The target is a terpene synthase from grasses (Poaceae), possibly a single domain of it.

Target sequence: MASRGIATPAGKESSFEPSLWGDFFLTYEPQTLQRTDEWMRERTEKLKEDVRRLFKSCNGTGERMLLVDVLQHLGIDHHFDEQIDSAVSEILGSEFSSSSLHEVSLRFRLLREHGHWVSPDVFNKFKGKDGSFNKETTNDPRGLLSLYNAAHLLVHDEPALEEAIAFTRQHLQSMRGRLMSPLAEQVKRALQLPLPRTYVRVEAVCYISEYEEEEGHNPILLELAKLDFNLLQRLHLKELKAMTEWWKELSGFIGLSYVRDRLVECYLWALVPHCEESFALPRIIFAKANVLLTVMDDTYDMHATIEECRQLHEAVQRWDESATSVLPEYLRKFYNEVLRNIKEIGDEMAMNGNYEIAYIKKQAHH

Starting minibinder: MRTNEELARRLRRAADDLYDDDDDDDDDDDFDDEFISSFADPFFDDDDDDDDDDLYDLLYQFLVIAVILAEGTNFV

Backbone model:
Amino acid sequence: MASRGIATPAGKESSFEPSLWGDFFLTYEPQTLQRTDEWMRERTEKLKEDVRRLFKSCNGTGERMLLVDVLQHLGIDHHFDEQIDSAVSEILGSEFSSSSLHEVSLRFRLLREHGHWVSPDVFNKFKGKDGSFNKETTNDPRGLLSLYNAAHLLVHDEPALEEAIAFTRQHLQSMRGRLMSPLAEQVKRALQLPLPRTYVRVEAVCYISEYEEEEGHNPILLELAKLDFNLLQRLHLKELKAMTEWWKELSGFIGLSYVRDRLVECYLWALVPHCEESFALPRIIFAKANVLLTVMDDTYDMHATIEECRQLHEAVQRWDESATSVLPEYLRKFYNEVLRNIKEIGDEMAMNGNYEIAYIKKQAHH
Amino acid sequence: MRTNEELARRLRRAADDLYDDDDDDDDDDDFDDEFISSFADPFFDDDDDDDDDDLYDLLYQFLVIAVILAEGTNFV
């Protein structure tokens, strides 16, 4: 498709297209709710205590696995790290034996997600002597879905898990028209994007409604998930509005007409892997850094002459205010703003060492 | 709110169409490699030919989260 390399029609202005978003997030006003943020936060704290009691009342490995799994699907597991770590340790250490493909697959996934090795040999009891999965498994769509998701945690040289993916995909696809809600939706979603590759916020927005339809759902978990989701929504929109205000001020000050407006995209890239409230500062830092990199890239790629690129490279290598003098005049404001913003980011990271450690750990996984 | 609904609808359509490559040419703006690259440039190291599948999976999730924000999704 040769014609789609140009964002604007040929013969028009050489400037970038306006932002896809316009002023939408800058002018966004949150709706007035019947319940205050204070009420919602107090209610969630009470519900979190109830969930902690649920962990203590679990009878056996199966109930612990189910509770951890539901909390993870609902996107509220980050509130219960201590309880989940303890539950996973107990799951690991238990003599668990099950004829259920679902339970065996769920145990595999939960343990591997939490950094514990589990051999694919645990699935051998569902296979015949020729090494292929038993016909009986094709009558168990919940089990097939669980195996499909578990097998996507494969690492290098795990052909048994590759085979499990192919087997489960084939049979789940063949039964899509015959499944009831909410399992039908869960299978469709997983076939498009398996659970281990799905970010928490994307899974939670779908799963909350599905959990509500489940017979026997726990109303404590459901209410907590709804409130937590809604509180995060308000937080993210508040953060995004503040970021668009920051960018509007910065971009107006530096006055570079060729610069792409990518603030919203940069914020969303930070939000996707790190939606939790505790990661608010790392999200903001990441988004700001990437916006400034976008300005740098646009200067190099869209505007600067070869000599101006050389001058900018020299200034970047020197990385101090004395390098301003080697730059063409139109880049001096931008360069100084980059230095200032990086210093502010560094100061904030020094004051908040815990956020820095958490951010580094998250980046190591990606 | 009409503006919110229009943005959300366009984003939902983009997300729904992202993996569809069965289009005839009269609808070839369903997704755009240049548009996709524009969203992904800060993140992707281009060392591996498998990156295209990872990019589409990530862009899909990016669009879903954008829809969540634009619609003001709220559970009652």

All structures and binding outcomes here are computed predictions, and none has been measured.

## Variant 1

Q: Does F35V/A40M/Q61I tend to improve or spoil the starting design's binding?

A: It seems to do neither in the prediction, so the start remains the incumbent, the best design so far. Binder Gln61, on helix 3, hydrogen-bonds to the backbone of target Arg197 and Tyr199. Isoleucine cannot make these bonds, but still lies against target Leu193 and Tyr199. On helix 2, Val35 gains firmer contact with target Leu20, while position 40 stays unengaged. The gains and losses may cancel.

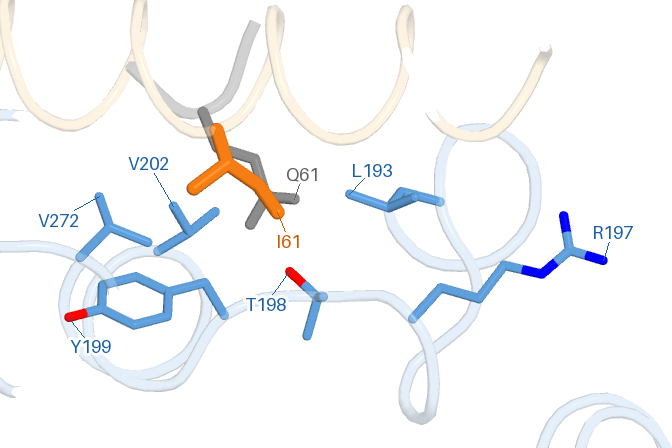
Q61I beside target Leu193, Arg197 and Tyr199, with the old side chain gray, the new one orange and target residues blue. Dashes in these pictures mark polar contacts in a single prediction; the text counts only contacts that most of the models share.

## Variant 2

Q: Would N4R/P42V/F62M disrupt binding?

A: No, it enhances predicted binding, and all three mutations carry forward. Binder Pro42 only grazes target Asn290, whereas Val42 meets target Arg262 and Glu265; removing proline may also steady helix 2. Flexible Met62, on helix 3, keeps target Trp269 and trades Glu265 and Leu268 for Val272. Binder Arg4 retains target Phe24, and binder Asp41 gains a salt bridge to target Arg260. No single mutation can take the credit.

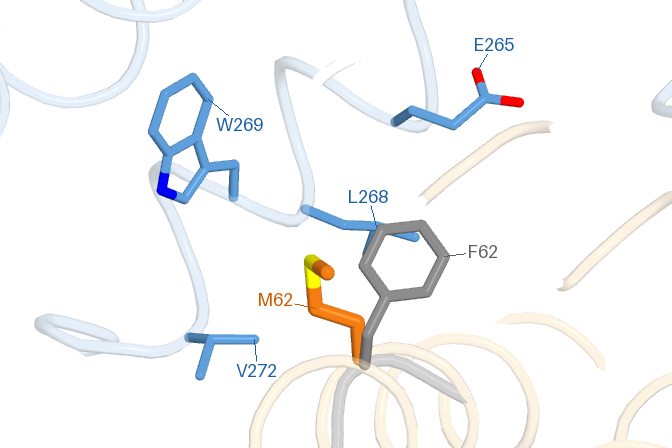
F62M among target Glu265, Leu268, Trp269 and Val272.

## Variant 3

Q: If the incumbent acquires L7F/F39T/T73S, which direction would binding move?

A: Probably nowhere; the prediction stays flat and the incumbent stands. On helix 1, the larger Phe7 adds target Phe25 to its contacts with Trp21 and Phe24. Binder Thr39 loses the ring that rests against target Trp21 and Leu268, and Ser73, in the binder's tail, loses a backbone hydrogen bond to target Gln233. Added aromatic contact may offset these losses.

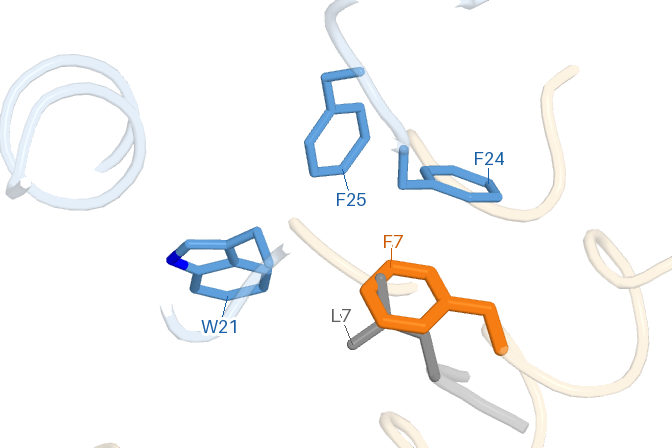
L7F beside target Trp21, Phe24 and Phe25.

## Variant 4

Q: Is L11Y/D57S/A70G likely to improve or spoil binding?

A: It is predicted to spoil it badly, and is dropped. The variant cannot be placed reliably on the target, so only the old contacts offer clues. Binder Leu11 sits against target Trp21, where tyrosine may be too bulky. Binder Asp57 forms a salt bridge with target Arg197 that serine cannot keep. Binder Ala70 touches target Phe24, and glycine could both remove that contact and loosen helix 3.

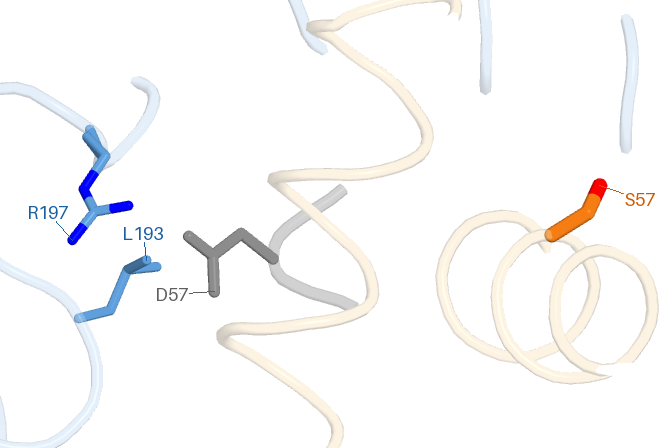
D57S near target Leu193 and Arg197, with the variant laid onto the incumbent's pose.

## Variant 5

Q: Would E34M/F35L/F43I disrupt binding?

A: No, modelled binding looks undisturbed, and the incumbent stays. These helix 2 positions all keep their target partners: Met34 holds Leu20 and adds Glu17, Leu35 holds Leu20 and Trp21, and Ile43 holds Trp269. In this setting, aliphatic side chains appear able to stand in for the two rings.

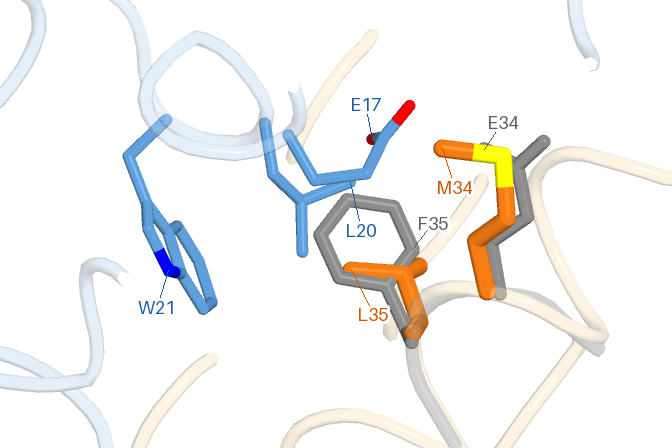
F35L and E34M beside target Glu17, Leu20 and Trp21.

## Variant 6

Q: With S38H/Y60L/F75L added, which way would binding move?

A: Downward, the prediction suggests, so none is kept. On helix 2, Ser38 hydrogen-bonds to target Arg262 and Glu265; the bulkier His38 keeps only the Glu265 bond, and binder Asp41 loses its salt bridges to target Arg260 and Arg262. Binder Leu60 only brushes target Leu193, on which tyrosine rests, and binder Leu75 loses target Val205. The disturbed polar network is a plausible cause, though not an isolated one.

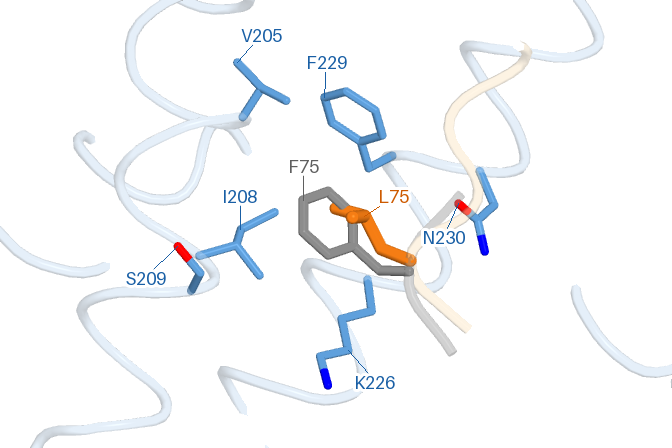
F75L among target Val205, Ile208, Lys226 and Phe229.

## Variant 7

Q: Does D45T/A70V/F75I tend to improve or spoil binding?

A: It tends to improve predicted binding, and becomes the incumbent. Late in helix 3, Val70 reaches target Phe25 as well as Phe24, plausibly covering this aromatic patch better than alanine. Binder Ile75 keeps target Ile208, Lys226 and Phe229 but loses Val205, as leucine does, so that contact seems dispensable. Binder position 45 has no lasting partner before or after, although neighboring Phe44 gains target Leu293 and Thr294.

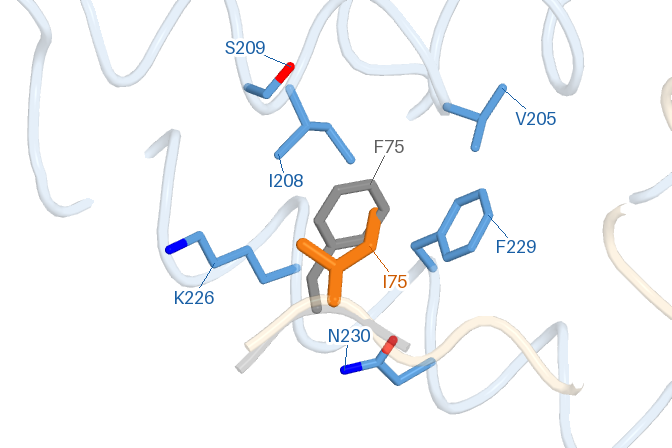
F75I among target Val205, Ile208, Lys226 and Phe229.

## Variant 8

Q: Would D27E/N74E/V76Q disrupt binding?

A: No, computed binding looks much the same, and the incumbent remains. In the binder's tail, Glu74 exchanges asparagine's hydrogen bond to target Asn230 for a salt bridge to Arg234, while Gln76 loses the backbone hydrogen bond to target Lys226. Binder loop position 27 stays unengaged. The new charge pair may simply balance what is lost.

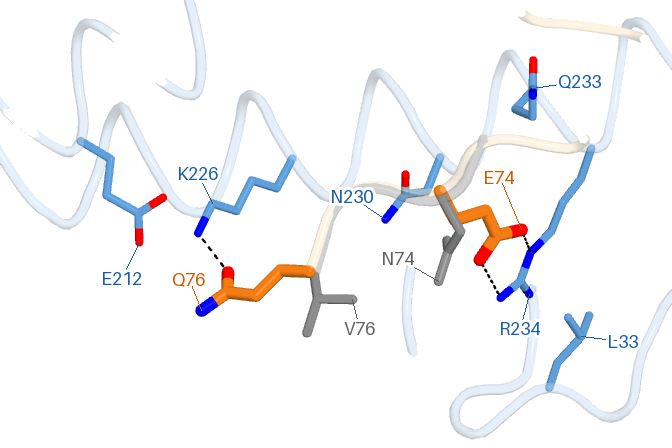
N74E and V76Q near target Lys226, Asn230 and Arg234.

## Variant 9

Q: Suppose the incumbent acquires R10K/D53E/V70E. Where does binding go?

A: Most likely downward, by the prediction, and the variant is set aside. The conservative mutations at binder positions 10 and 53 lie at the fringe of the interface. Binder Glu70 hydrogen-bonds to target Trp21 but brings a charge against Phe24 and Phe25. The binder shifts, and its Arg4 and Leu7 leave target Phe24. Shielding a carboxylate from water probably costs more than the bond repays.

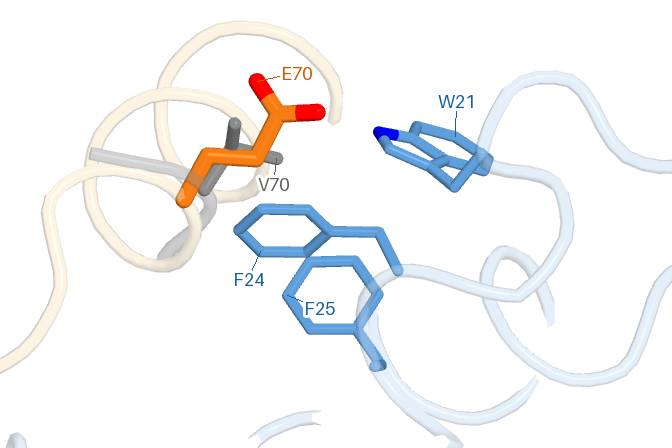
V70E beside target Trp21, Phe24 and Phe25.

## Variant 10

Q: Should we expect L18K/E34V/D57F to improve or spoil binding?

A: It is expected to spoil it, so the incumbent holds. On helix 3, Phe57 lies against target Leu193 and Arg197 but cannot reproduce aspartate's salt bridge to that arginine. Binder Val34 keeps target Leu20, and binder position 18 remains unengaged. The missing charge pair may matter, as may binder Arg2's lost hydrogen bond to the backbone of target Leu20.

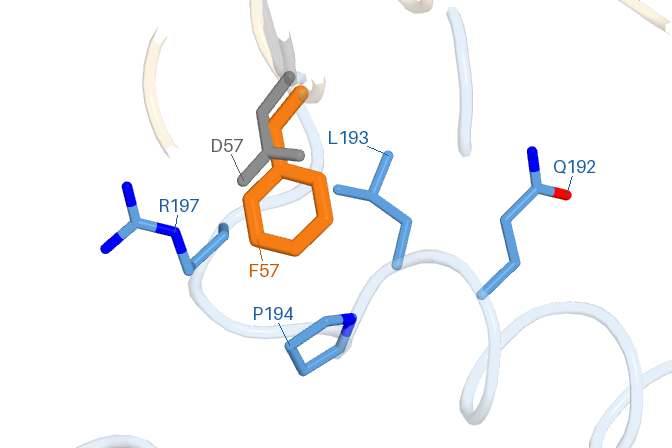
D57F near target Gln192, Leu193 and Arg197.

## Variant 11

Q: Would L55R/G72Q/I75Y disrupt binding?

A: No, predicted binding looks undisturbed, and the incumbent is unchanged. In the binder's tail, Gln72 reaches target Gln31 and Leu237, which glycine does not, and Tyr75 keeps isoleucine's contacts while hydrogen-bonding to the backbone of target Val205. Binder Arg55, like the leucine it replaces, finds no partner. Binder Phe44 loses target Leu293 and Thr294, perhaps offsetting the additions.

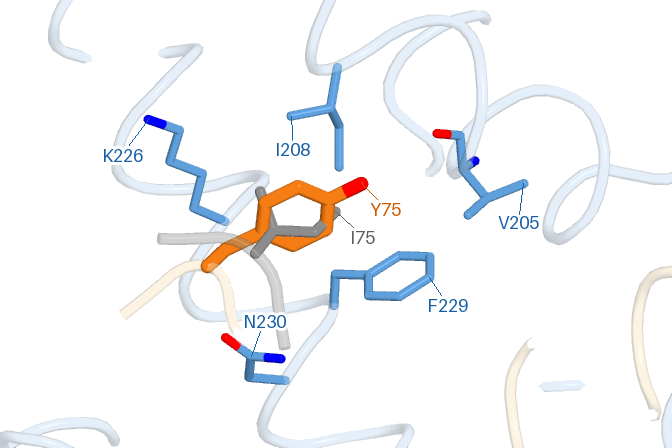
I75Y among target Val205, Ile208, Lys226 and Phe229.

## Variant 12

Q: If the incumbent takes on F43I/D46L/N74E, which direction would binding move?

A: Upward, the prediction suggests, and all three carry forward. On helix 2, Asp46 has no lasting partner, whereas Leu46 nestles against target Trp269, Asn290, Leu293 and Thr294. Binder Ile43 keeps target Trp269, and binder Glu74 again pairs with target Arg234. Since F43I and N74E also appear in neutral variants, leucine covering this partly hydrophobic surface is the likeliest explanation, though it is never tested alone.

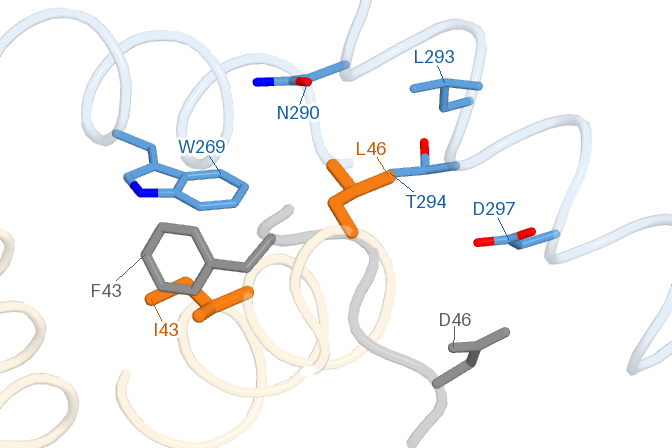
D46L and F43I near target Trp269, Asn290, Leu293 and Thr294, with the old binder laid onto the new pose.

## Variant 13

Q: Does R2L/F39Y/Q61L tend to improve or spoil binding?

A: It spoils predicted binding severely, and is discarded. Binder Leu2 loses arginine's hydrogen bond to the backbone of target Leu20, and binder Leu61 loses glutamine's to target Arg197 and Tyr199. Binder Tyr39 keeps target Trp21, Glu265 and Leu268, but adds a hydroxyl to a largely nonpolar site. Variant 1 loses the same glutamine bonds without a net penalty, so their loss alone may not explain this drop.

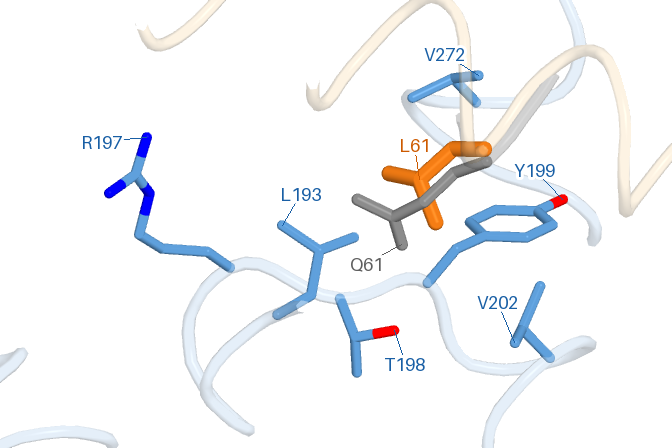
Q61L beside target Leu193, Arg197, Tyr199 and Val202.

## Variant 14

Q: Would D33Q/E34M/F35L disrupt binding?

A: Yes, modelled binding weakens, and the incumbent stays. Binder position 33 remains unengaged, Met34 lets go of target Leu20, and binder Leu35 loses target Trp21 and only skims Leu20. The same two helix 2 mutations keep those contacts in variant 5, so their effect seems to depend on D33Q or on the mutations adopted since.

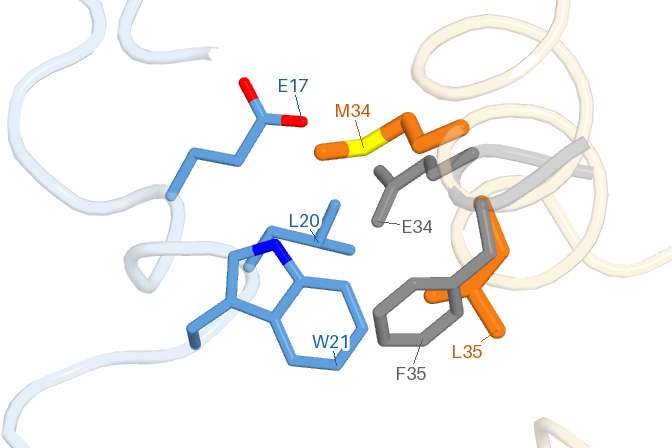
F35L and E34M near target Glu17, Leu20 and Trp21.

## Variant 15

Q: Were the incumbent to acquire L7Y/F39Y/M62K, which way would binding move?

A: Sharply downward in the prediction, so none is adopted. Binder Met62 touches target Leu268, Trp269 and Val272; lysine keeps only Trp269, and its charge probably suits this hydrophobic patch poorly. Binder Tyr39 loses target Trp21, and its presence in variant 13 too makes it another suspect. New hydrogen bonds from binder Tyr7 to the backbone of target Leu20 and Trp21 do not rescue the variant.

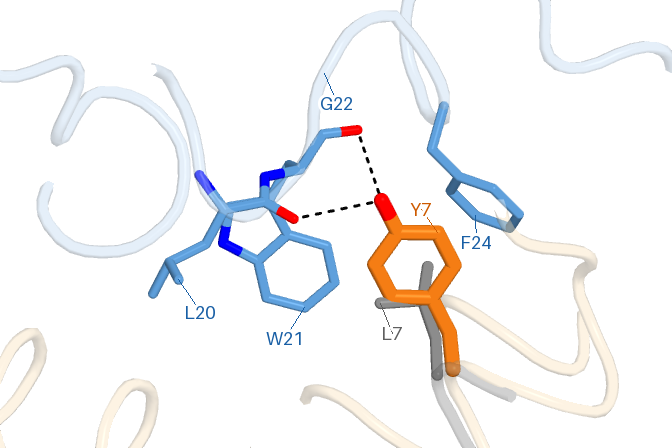
L7Y beside target Leu20, Trp21 and Phe24.

## The resulting design

Variant 12 is the best overall, carrying N4R/P42V/F43I/D45T/D46L/F62M/A70V/N74E/F75I. It is predicted to bind far better than the start, with a confidently modelled interface.

Final sequence: MRTREELARRLRRAADDLYDDDDDDDDDDDFDDEFISSFADVIFTLDDDDDDDDLYDLLYQMLVIAVILVEGTEIV

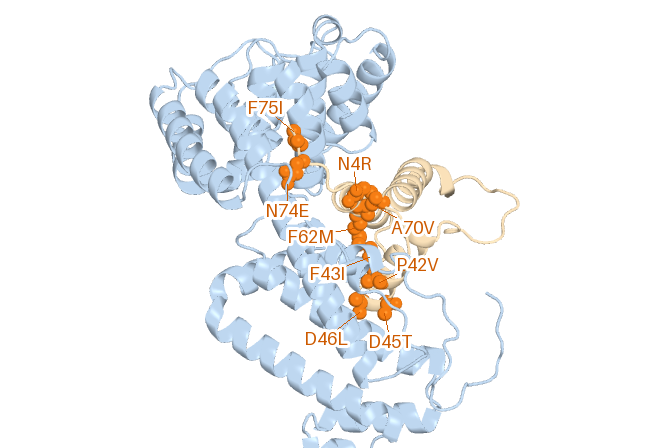
The final complex, with the target pale blue, the binder pale orange and side chains that differ from the start as orange spheres.

Because the mutations come in groups, preferences at single positions are inferences. The predictions favor nonpolar side chains on three target patches. Around target Trp269, these are binder Val42, Ile43, Leu46 and Met62. Around target Trp21, Phe24 and Phe25, they include binder Leu11, Phe35, Phe39 and Val70. Against target Ile208 and Phe229, binder position 75 takes isoleucine or an aromatic ring.

They also favor keeping the surrounding polar links: binder Arg2 and Gln61 to the target backbone, binder Ser38 and Asp41 to the target's Arg260, Arg262 and Glu265 cluster, and acids at binder positions 57 and 74 near target Arg197 and Arg234, though only the latter forms a salt bridge in the final model. They argue against charge at binder positions 62 and 70, and suggest caution with tyrosine at 11 or 39, histidine at 38 and glycine at 70.